User: The target is an RNA 2',3'-cyclic phosphodiesterase from the Bacteroidota/Chlorobiota group: MIMETKRLFIGTFIDSYLFKNKYEELQQNFNECCGGKWVEPNNLHFTYQFLGDVEAKLIPVIKSSLADCLVEYNSNLKFKGIFALPKPSFPRVLYVKIINDDQKVINIQKKMEKIMTANDFQPETRVFIPHVTLLRIKQFERYKFVQMVEDFKFYEIGDMRQFKIDLIESQLTKEGPIYNII

The starting design is a 64-residue minibinder: MDFTPEELAAAYLDLYMLGLSESANPDEFINEVIEEELFTPEFASEFRSSFLDLYKEEVEKRNQ

A model of the two together, with the target as the first chain:
Amino acid sequence: MIMETKRLFIGTFIDSYLFKNKYEELQQNFNECCGGKWVEPNNLHFTYQFLGDVEAKLIPVIKSSLADCLVEYNSNLKFKGIFALPKPSFPRVLYVKIINDDQKVINIQKKMEKIMTANDFQPETRVFIPHVTLLRIKQFERYKFVQMVEDFKFYEIGDMRQFKIDLIESQLTKEGPIYNII
Amino acid sequence: MDFTPEELAAAYLDLYMLGLSESANPDEFINEVIEEELFTPEFASEFRSSFLDLYKEEVEKRNQ
């Protein structure tokens, strides 16, 4: 029997209105020293845990197990600091960090990991750093890019005072990823 | 400046371990990097070996 699978993650979409002019400013500045694929505003998000390919029949159990986490929260997310990985001198991903002073995001993520481990998912070995991917870099001018990242390391995009955690399906298409709340 | 397979493996391991990849496991991530970077077979082989060695060391440290 061939079982249908879906590629799932637990995440929060960012209200693209909150980024608005700041995202345009980032694009104008970084496009002077690099190029690639900017994440579409409606696709901006951050991930608490990636679940991988999951049998579709398990989705109801996962949603039930996570029910107390998959809700809206009143807590402030500050989007501040522009960084590049693997290195500023060899960049592939440009991202902004998320600061959450009451540590609600980190504590919720820890709770999710315990719930998912109790449901026989493998424990996560990676460090959880809340962040939003902005640009997948394809070409760059090294000296200008390194300087630009340094200039923007304290750049503030904005704040989001409420956020919702959802179970999200990711589908890769030739036009890019499609995300659906499930 | 060009990087050796070992230097790139260390750098990409940082990206992987900080959760900045949506790959499900190290092997999937390694394959995606090799494909995206268009590494030659020889470079890819050294990258993979170095990445996995460093990953094993990092996981062992975090389990202590």
């Amino acid at each position: 029997m061939i079982m249908e699978t879906k590629r799932l993650f637990i995440g929060t979409f960012i209200d693209s209105y909150l980024f608005k002019n700041k995202y345009e400013e980032l694009q104008q500045n970084f496009n002077e020293c690099c190029g690639g694929k900017w994440v579409e505003p409606n696709n901006l998000h951050f991930t608490y845990q990636f679940l991988g390919d999951v049998e579709a029949k398990l989705i109801p159990v996962i949603k039930s197990s996570l029910a107390d986490c998959l809700v809206e929260y009143n807590s402030n997310l500050k989007f501040k600091g522009i960084f590049a990985l693997p290195k500023p001198s060899f960049p592939r991903v440009l991202y902004v960090k998320i600061i959450n002073d009451d540590q609600k995001v980190i504590n919720i993520q820890k709770k999710m990991e315990k719930i998912m481990t109790a449901n026989d998912f493998q424990p996560e070995t990676r460090v959880f750093i809340p962040h939003v991917t902005l640009l997948r870099i394809k070409q760059f001018e090294r000296y200008k890019f390194v300087q630009m990242v340094e200039d923007f390391k304290f750049y503030e995009i904005g704040d989001m005072r409420q956020f919702k955690i959802d179970l999200i399906e990711s589908q890769l298409t030739k036009e890019g990823p499609i995300y659906n709340i499930i | 400046m060009d990087f050796t397979p070992e230097e790139l493996a260390a750098a990409y391991l940082d990206l992987y371990m900080l959760g900045l990849s949506e790959s499900a496991n190290p092997d999937e991530f390694i394959n995606e990097v090799i494909e995206e970077e268009l590494f030659t077979p020889e470079f890819a082989s050294e990258f993979r070996s170095s990445f996995l060695d460093l990953y094993k060391e990092e996981v062992e440290k975090r389990n202590q």

Where does it sit?

Reply: Its first helix lies against the target's Leu85, Pro86, Lys87, Phe90 and Arg92 and extends to a target loop carrying Arg126. The binder loop that follows reaches the target's Phe50 and His131, helix 2 offers glutamates to basic target residues, and helix 3 meets the target's Thr125. All structures and binding outcomes here are computed, not measured.

User: What does Y16F do in the first trial?

Reply: Tyr16, in binder helix 1, rests against the target's Arg126. Predicted binding is unchanged without its hydroxyl. Phenylalanine keeps the contact, suggesting that the ring is sufficient. The starting design remains the parent sequence, the best so far, on which the next trial builds.

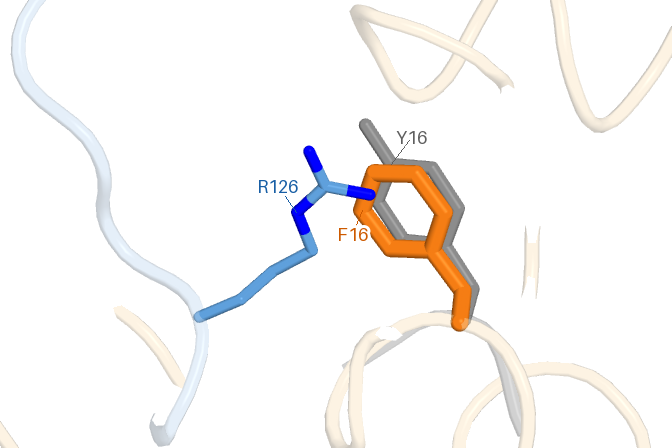
Y16F beside Arg126, with the old side chain gray, the new one orange and target residues blue. Throughout, dashed lines are the polar contacts of just the one model drawn; the description keeps to bonds found in a majority of the models.

User: And L15M, next door?

Reply: Leu15 lies on the target's Leu85 and Pro86. Methionine brings a predicted gain and enters the parent sequence. It keeps those neighbors and also reaches the target's Val93, probably because an unbranched, flexible chain fits further into this nonpolar patch.

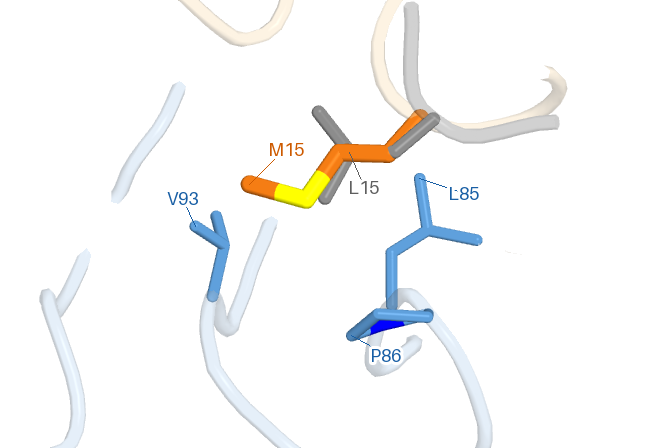
L15M with the target's Leu85, Pro86 and Val93.

User: How does A11N fare?

Reply: Ala11, in helix 1, touches the target's Lys87. Predicted affinity holds about level, so alanine stays. Asparagine leans on the target's Pro86 instead, apparently an even exchange.

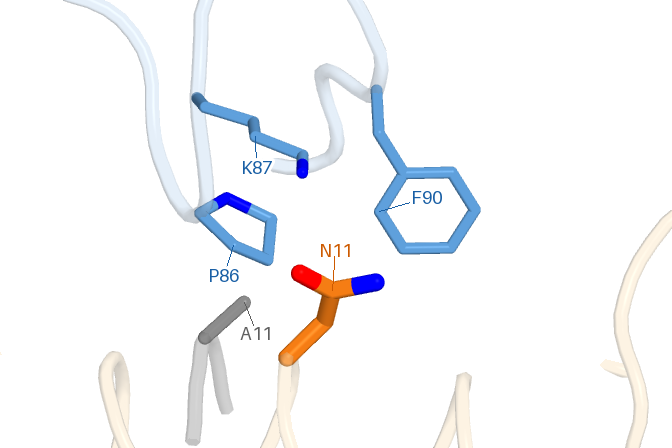
A11N near the target's Pro86, Lys87 and Phe90.

User: What about L20G?

Reply: Leu20, in the loop after helix 1, contacts the target's Leu85, Tyr95 and His131. Glycine is favored by the calculation and is carried forward. It only grazes the target's Leu85 and Val93, but other binder residues gain: the Gly19 backbone hydrogen-bonds to target His131, Glu22 forms a salt bridge with target Arg136, and Met15 reaches target Arg92. Glycine's small size and backbone freedom may let the loop settle closer.

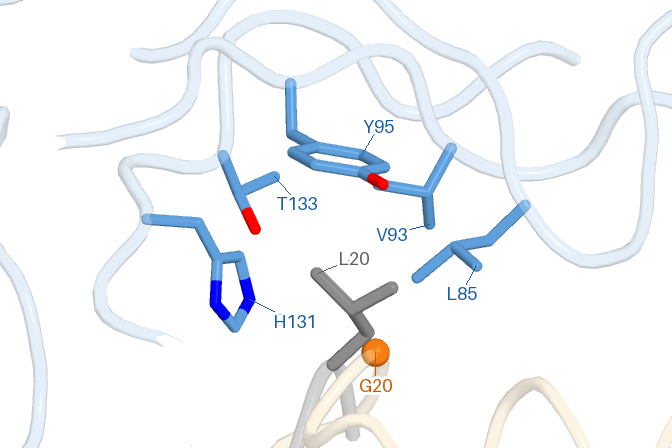
L20G among the target's Leu85, Val93, Tyr95, His131 and Thr133.

User: What happens with E28W?

Reply: Glu28, in helix 2, makes a salt bridge with the target's Arg7. Predicted affinity falls sharply, and the substitution is dropped. Tryptophan finds no lasting partner. The binder's Glu22 moves its salt bridge from target Arg136 to Arg7, and Gly19 and Glu22 lose backbone hydrogen bonds, though Ser21 gains one to target Arg126. Removing the charge seems to rearrange the loop's polar network.

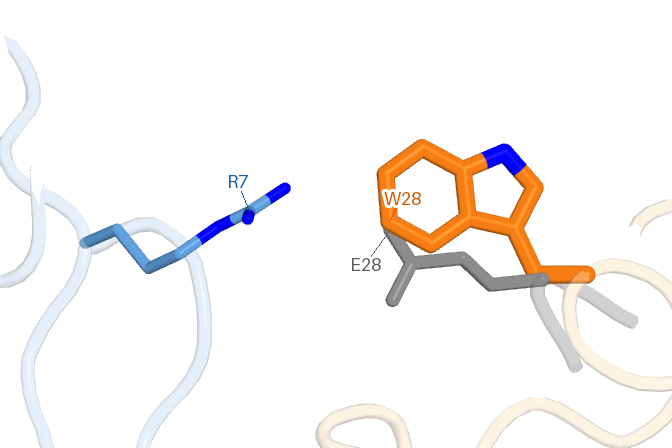
E28W and the target's Arg7.

User: And A24L?

Reply: Ala24, in the binder loop, just brushes the target's Arg7, Gly52 and Arg126. Leucine gives a large predicted loss and is not kept. It does sit against Gly52, and the contacts leave the loss unexplained.

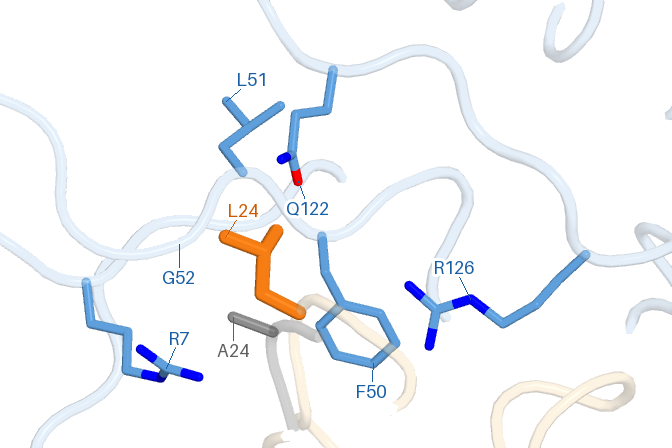
A24L with target residues including Arg7, Phe50, Gly52 and Arg126.

User: What does Y16R do?

Reply: It replaces the ring lying against the target's Arg126. Predicted binding is greatly reduced, so Tyr16 stays. The variant cannot be placed reliably on the target. Since phenylalanine is tolerated, a plausible cause is trading an aromatic face for a positive charge beside another arginine.

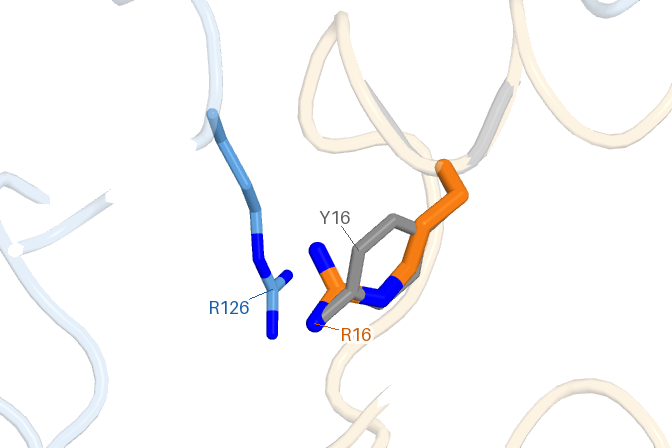
Y16R next to the target's Arg126.

User: How about A24Y?

Reply: Ala24 again starts with only glancing contacts. The calculation is indifferent to tyrosine, and the parent sequence stands. Yet Tyr24 touches the target's Phe50, Leu51, Gly52, Phe121 and Gln122, hydrogen-bonds to the Gln122 backbone, and bonds to Arg126 through its own backbone. Extra contacts need not raise predicted affinity, and bulk alone cannot explain the leucine result.

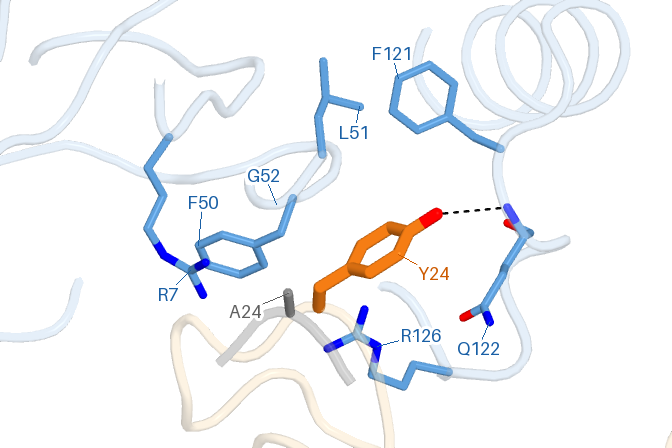
A24Y with target residues including Phe50, Leu51, Gly52, Phe121 and Gln122.

User: What comes of L18R?

Reply: Leu18 ends helix 1, against the target's Leu85. There is no appreciable predicted change, and leucine is retained. Arginine touches the target's Leu85 and Ile129, so its hydrocarbon stem may stand in for leucine.

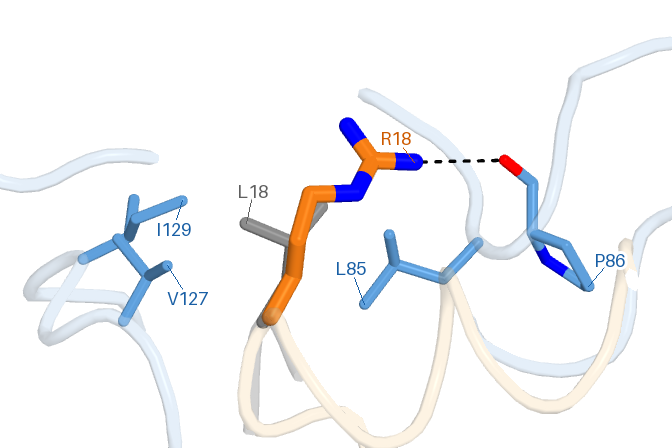
L18R near the target's Leu85, Pro86, Val127 and Ile129.

User: And M15F?

Reply: Met15 nestles among the target's Leu85, Pro86, Arg92 and Val93. Phenylalanine is strongly disfavored by the calculation, so methionine remains. No trustworthy arrangement of the complex emerges. A rigid ring may not fit a space that accepts leucine and methionine.

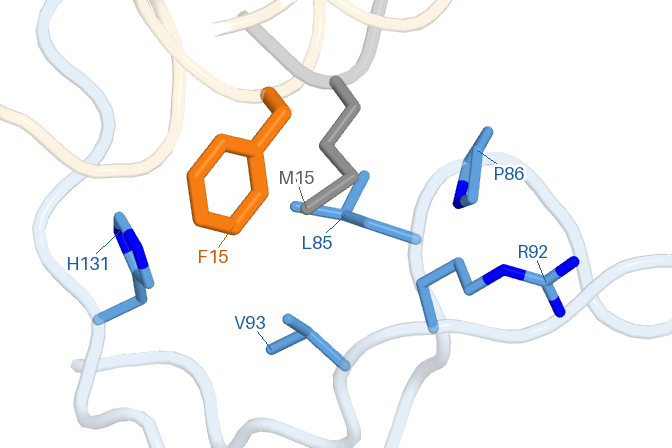
M15F laid onto the earlier design's pose, with the target's Leu85, Pro86, Arg92, Val93 and His131.

User: What does A11N do on the current parent sequence?

Reply: Here Ala11 touches the target's Pro86. The substitution is predicted to boost binding and is adopted. Asn11 hydrogen-bonds to the target's Lys87 and meets Phe90, while the binder's Met15 loses touch with target Val93. Only L20G separates this from the earlier, neutral A11N trial, so the altered loop may position the helix to let the amide reach Lys87.

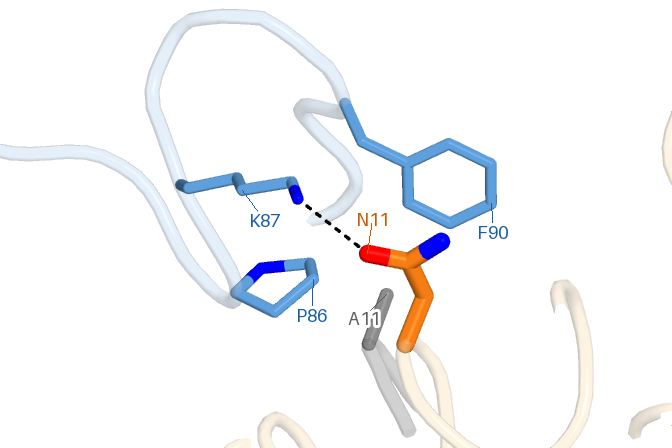
A11N in the Gly20 background, with the target's Pro86, Lys87 and Phe90.

User: How does S23A turn out?

Reply: Ser23, in the binder loop, hydrogen-bonds through its backbone to the target's Arg126. Predicted binding stays about the same, and serine is kept. Alanine makes the same bond, which presumably needs no hydroxyl.

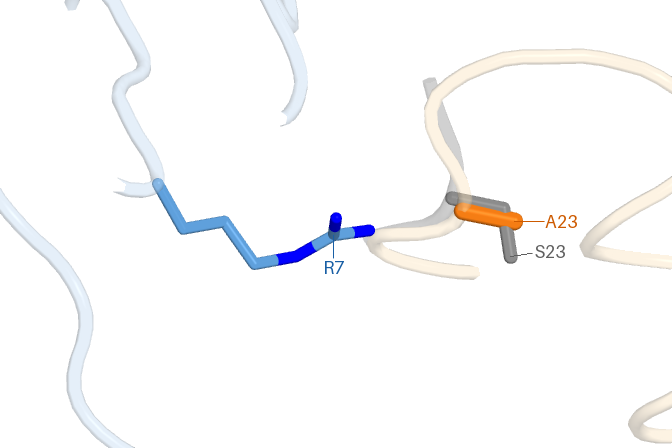
S23A near the target's Arg7.

User: What about M17H?

Reply: Met17, in helix 1, lies along the target's Arg126 and shares a backbone-to-backbone hydrogen bond with target Val127. Histidine is predicted to diminish binding severely and is discarded. The backbone bond survives, but the Arg126 contact goes, as does a hydrogen bond from the binder's Arg62 to the Arg126 backbone. A shorter, polar ring probably cannot follow the arginine's stem as methionine does.

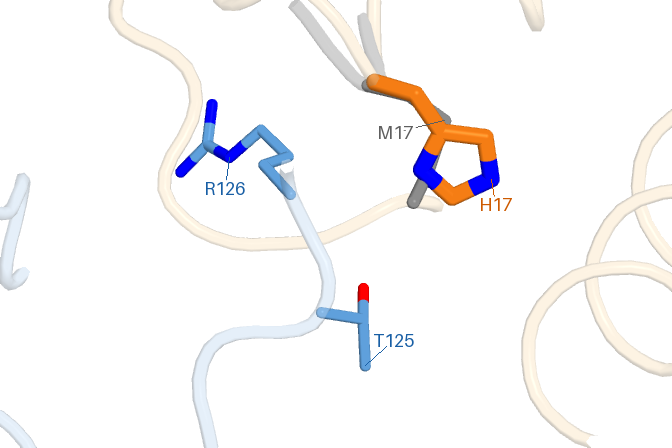
M17H beside the target's Thr125 and Arg126.

User: And E36Q?

Reply: Glu36, in helix 2, forms a salt bridge with the target's Lys138. Predicted affinity hardly moves, leaving the parent sequence as it is. Glutamine has no persistent contact, so this bridge appears to contribute little, perhaps because water competes for the charges.

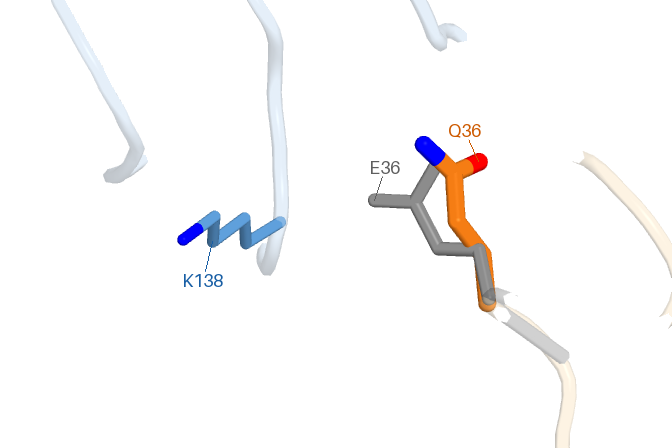
E36Q and the target's Lys138.

User: What does Y12F+D14V do?

Reply: Both positions are in helix 1. Tyr12 rests on the target's Phe90 and Arg92 and hydrogen-bonds to the latter, while Asp14 scarcely reaches the target's Pro86. Predicted binding is improved, and both substitutions join the parent sequence. Phe12 keeps the ring contacts without the hydrogen bond, and Val14 settles against Pro86. A more nonpolar helix face may suit this patch, but neither substitution can be credited alone.

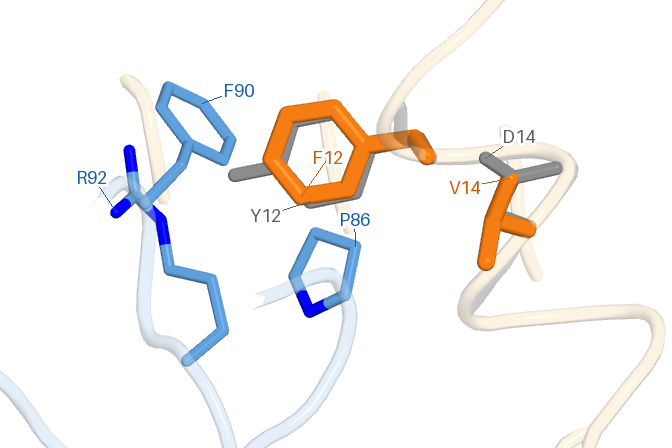
Y12F+D14V with the target's Pro86, Phe90 and Arg92.

User: How does F12V fare?

Reply: Phe12 spans the target's Phe90 and Arg92. Valine causes a large predicted loss, so phenylalanine stays. Val12 only skims Arg92, and new contacts from binder Met15 to target Val93 and binder Glu22 to target His45 do not compensate. Valine is likely too short to replace the ring, and it is also less suited to a helix.

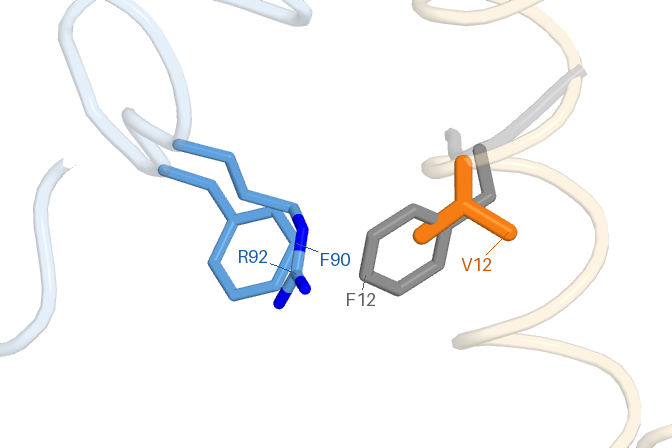
F12V facing the target's Phe90 and Arg92.

User: And F12Q+E36L?

Reply: Phe12 has those same ring contacts, and Glu36 now only brushes the target's Lys138. Predicted affinity falls steeply, and neither substitution is kept. Neither new residue holds a steady contact, the binder shifts, Leu8 leaves the target's Phe90, and Asn11 loses its bond to target Lys87. Given F12V and E36Q, the missing ring is the likelier cause, though this trial does not separate the two.

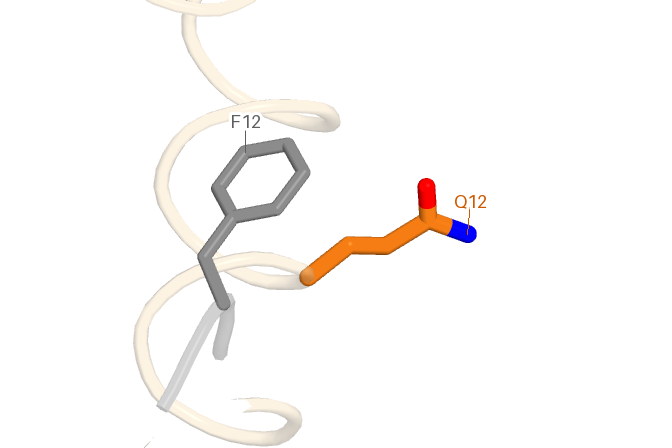
F12Q, with the old binder laid onto the new pose and no target residue near enough to draw.

User: Which design is best overall?

Reply: The one carrying A11N+Y12F+D14V+L15M+L20G, whose predicted binding is far better than the start's and whose interface is modelled with confidence: MDFTPEELAANFLVMYMLGGSESANPDEFINEVIEEELFTPEFASEFRSSFLDLYKEEVEKRNQ

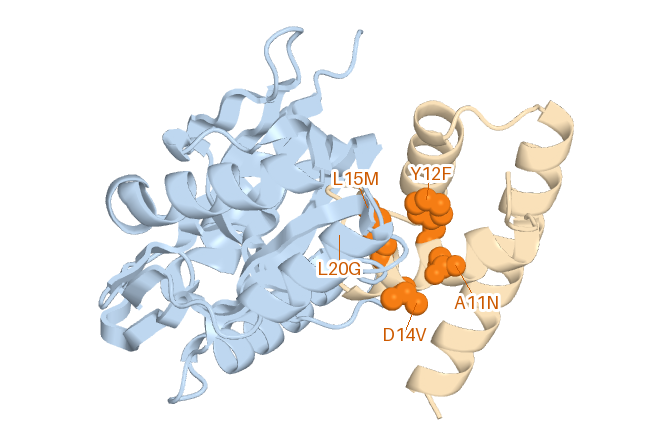
The final complex, with the target pale blue, the binder pale orange and side chains that differ from the start as orange spheres.

User: What does this target want from a binder?

Reply: The predictions favor a largely nonpolar helix face against the target's Pro86, Phe90 and Arg92, with an aromatic ring at binder position 12 and flexible methionine at 15. Val14 is favored together with Phe12, and Asn11 adds a hydrogen bond to target Lys87 once glycine occupies position 20. Beside the target's Arg126, they favor an aromatic residue at 16 and methionine at 17. Gly20 appears to let the loop bond to the target's His131 and Arg136, while an acidic residue at 28 pairs with target Arg7.

Binder positions 18, 23 and 36 tolerate arginine, alanine and glutamine respectively, and tyrosine at 24 adds contacts without a predicted gain. The calculations argue against losing the ring at 12, and against phenylalanine at 15, arginine at 16, histidine at 17, leucine at 24 and tryptophan at 28.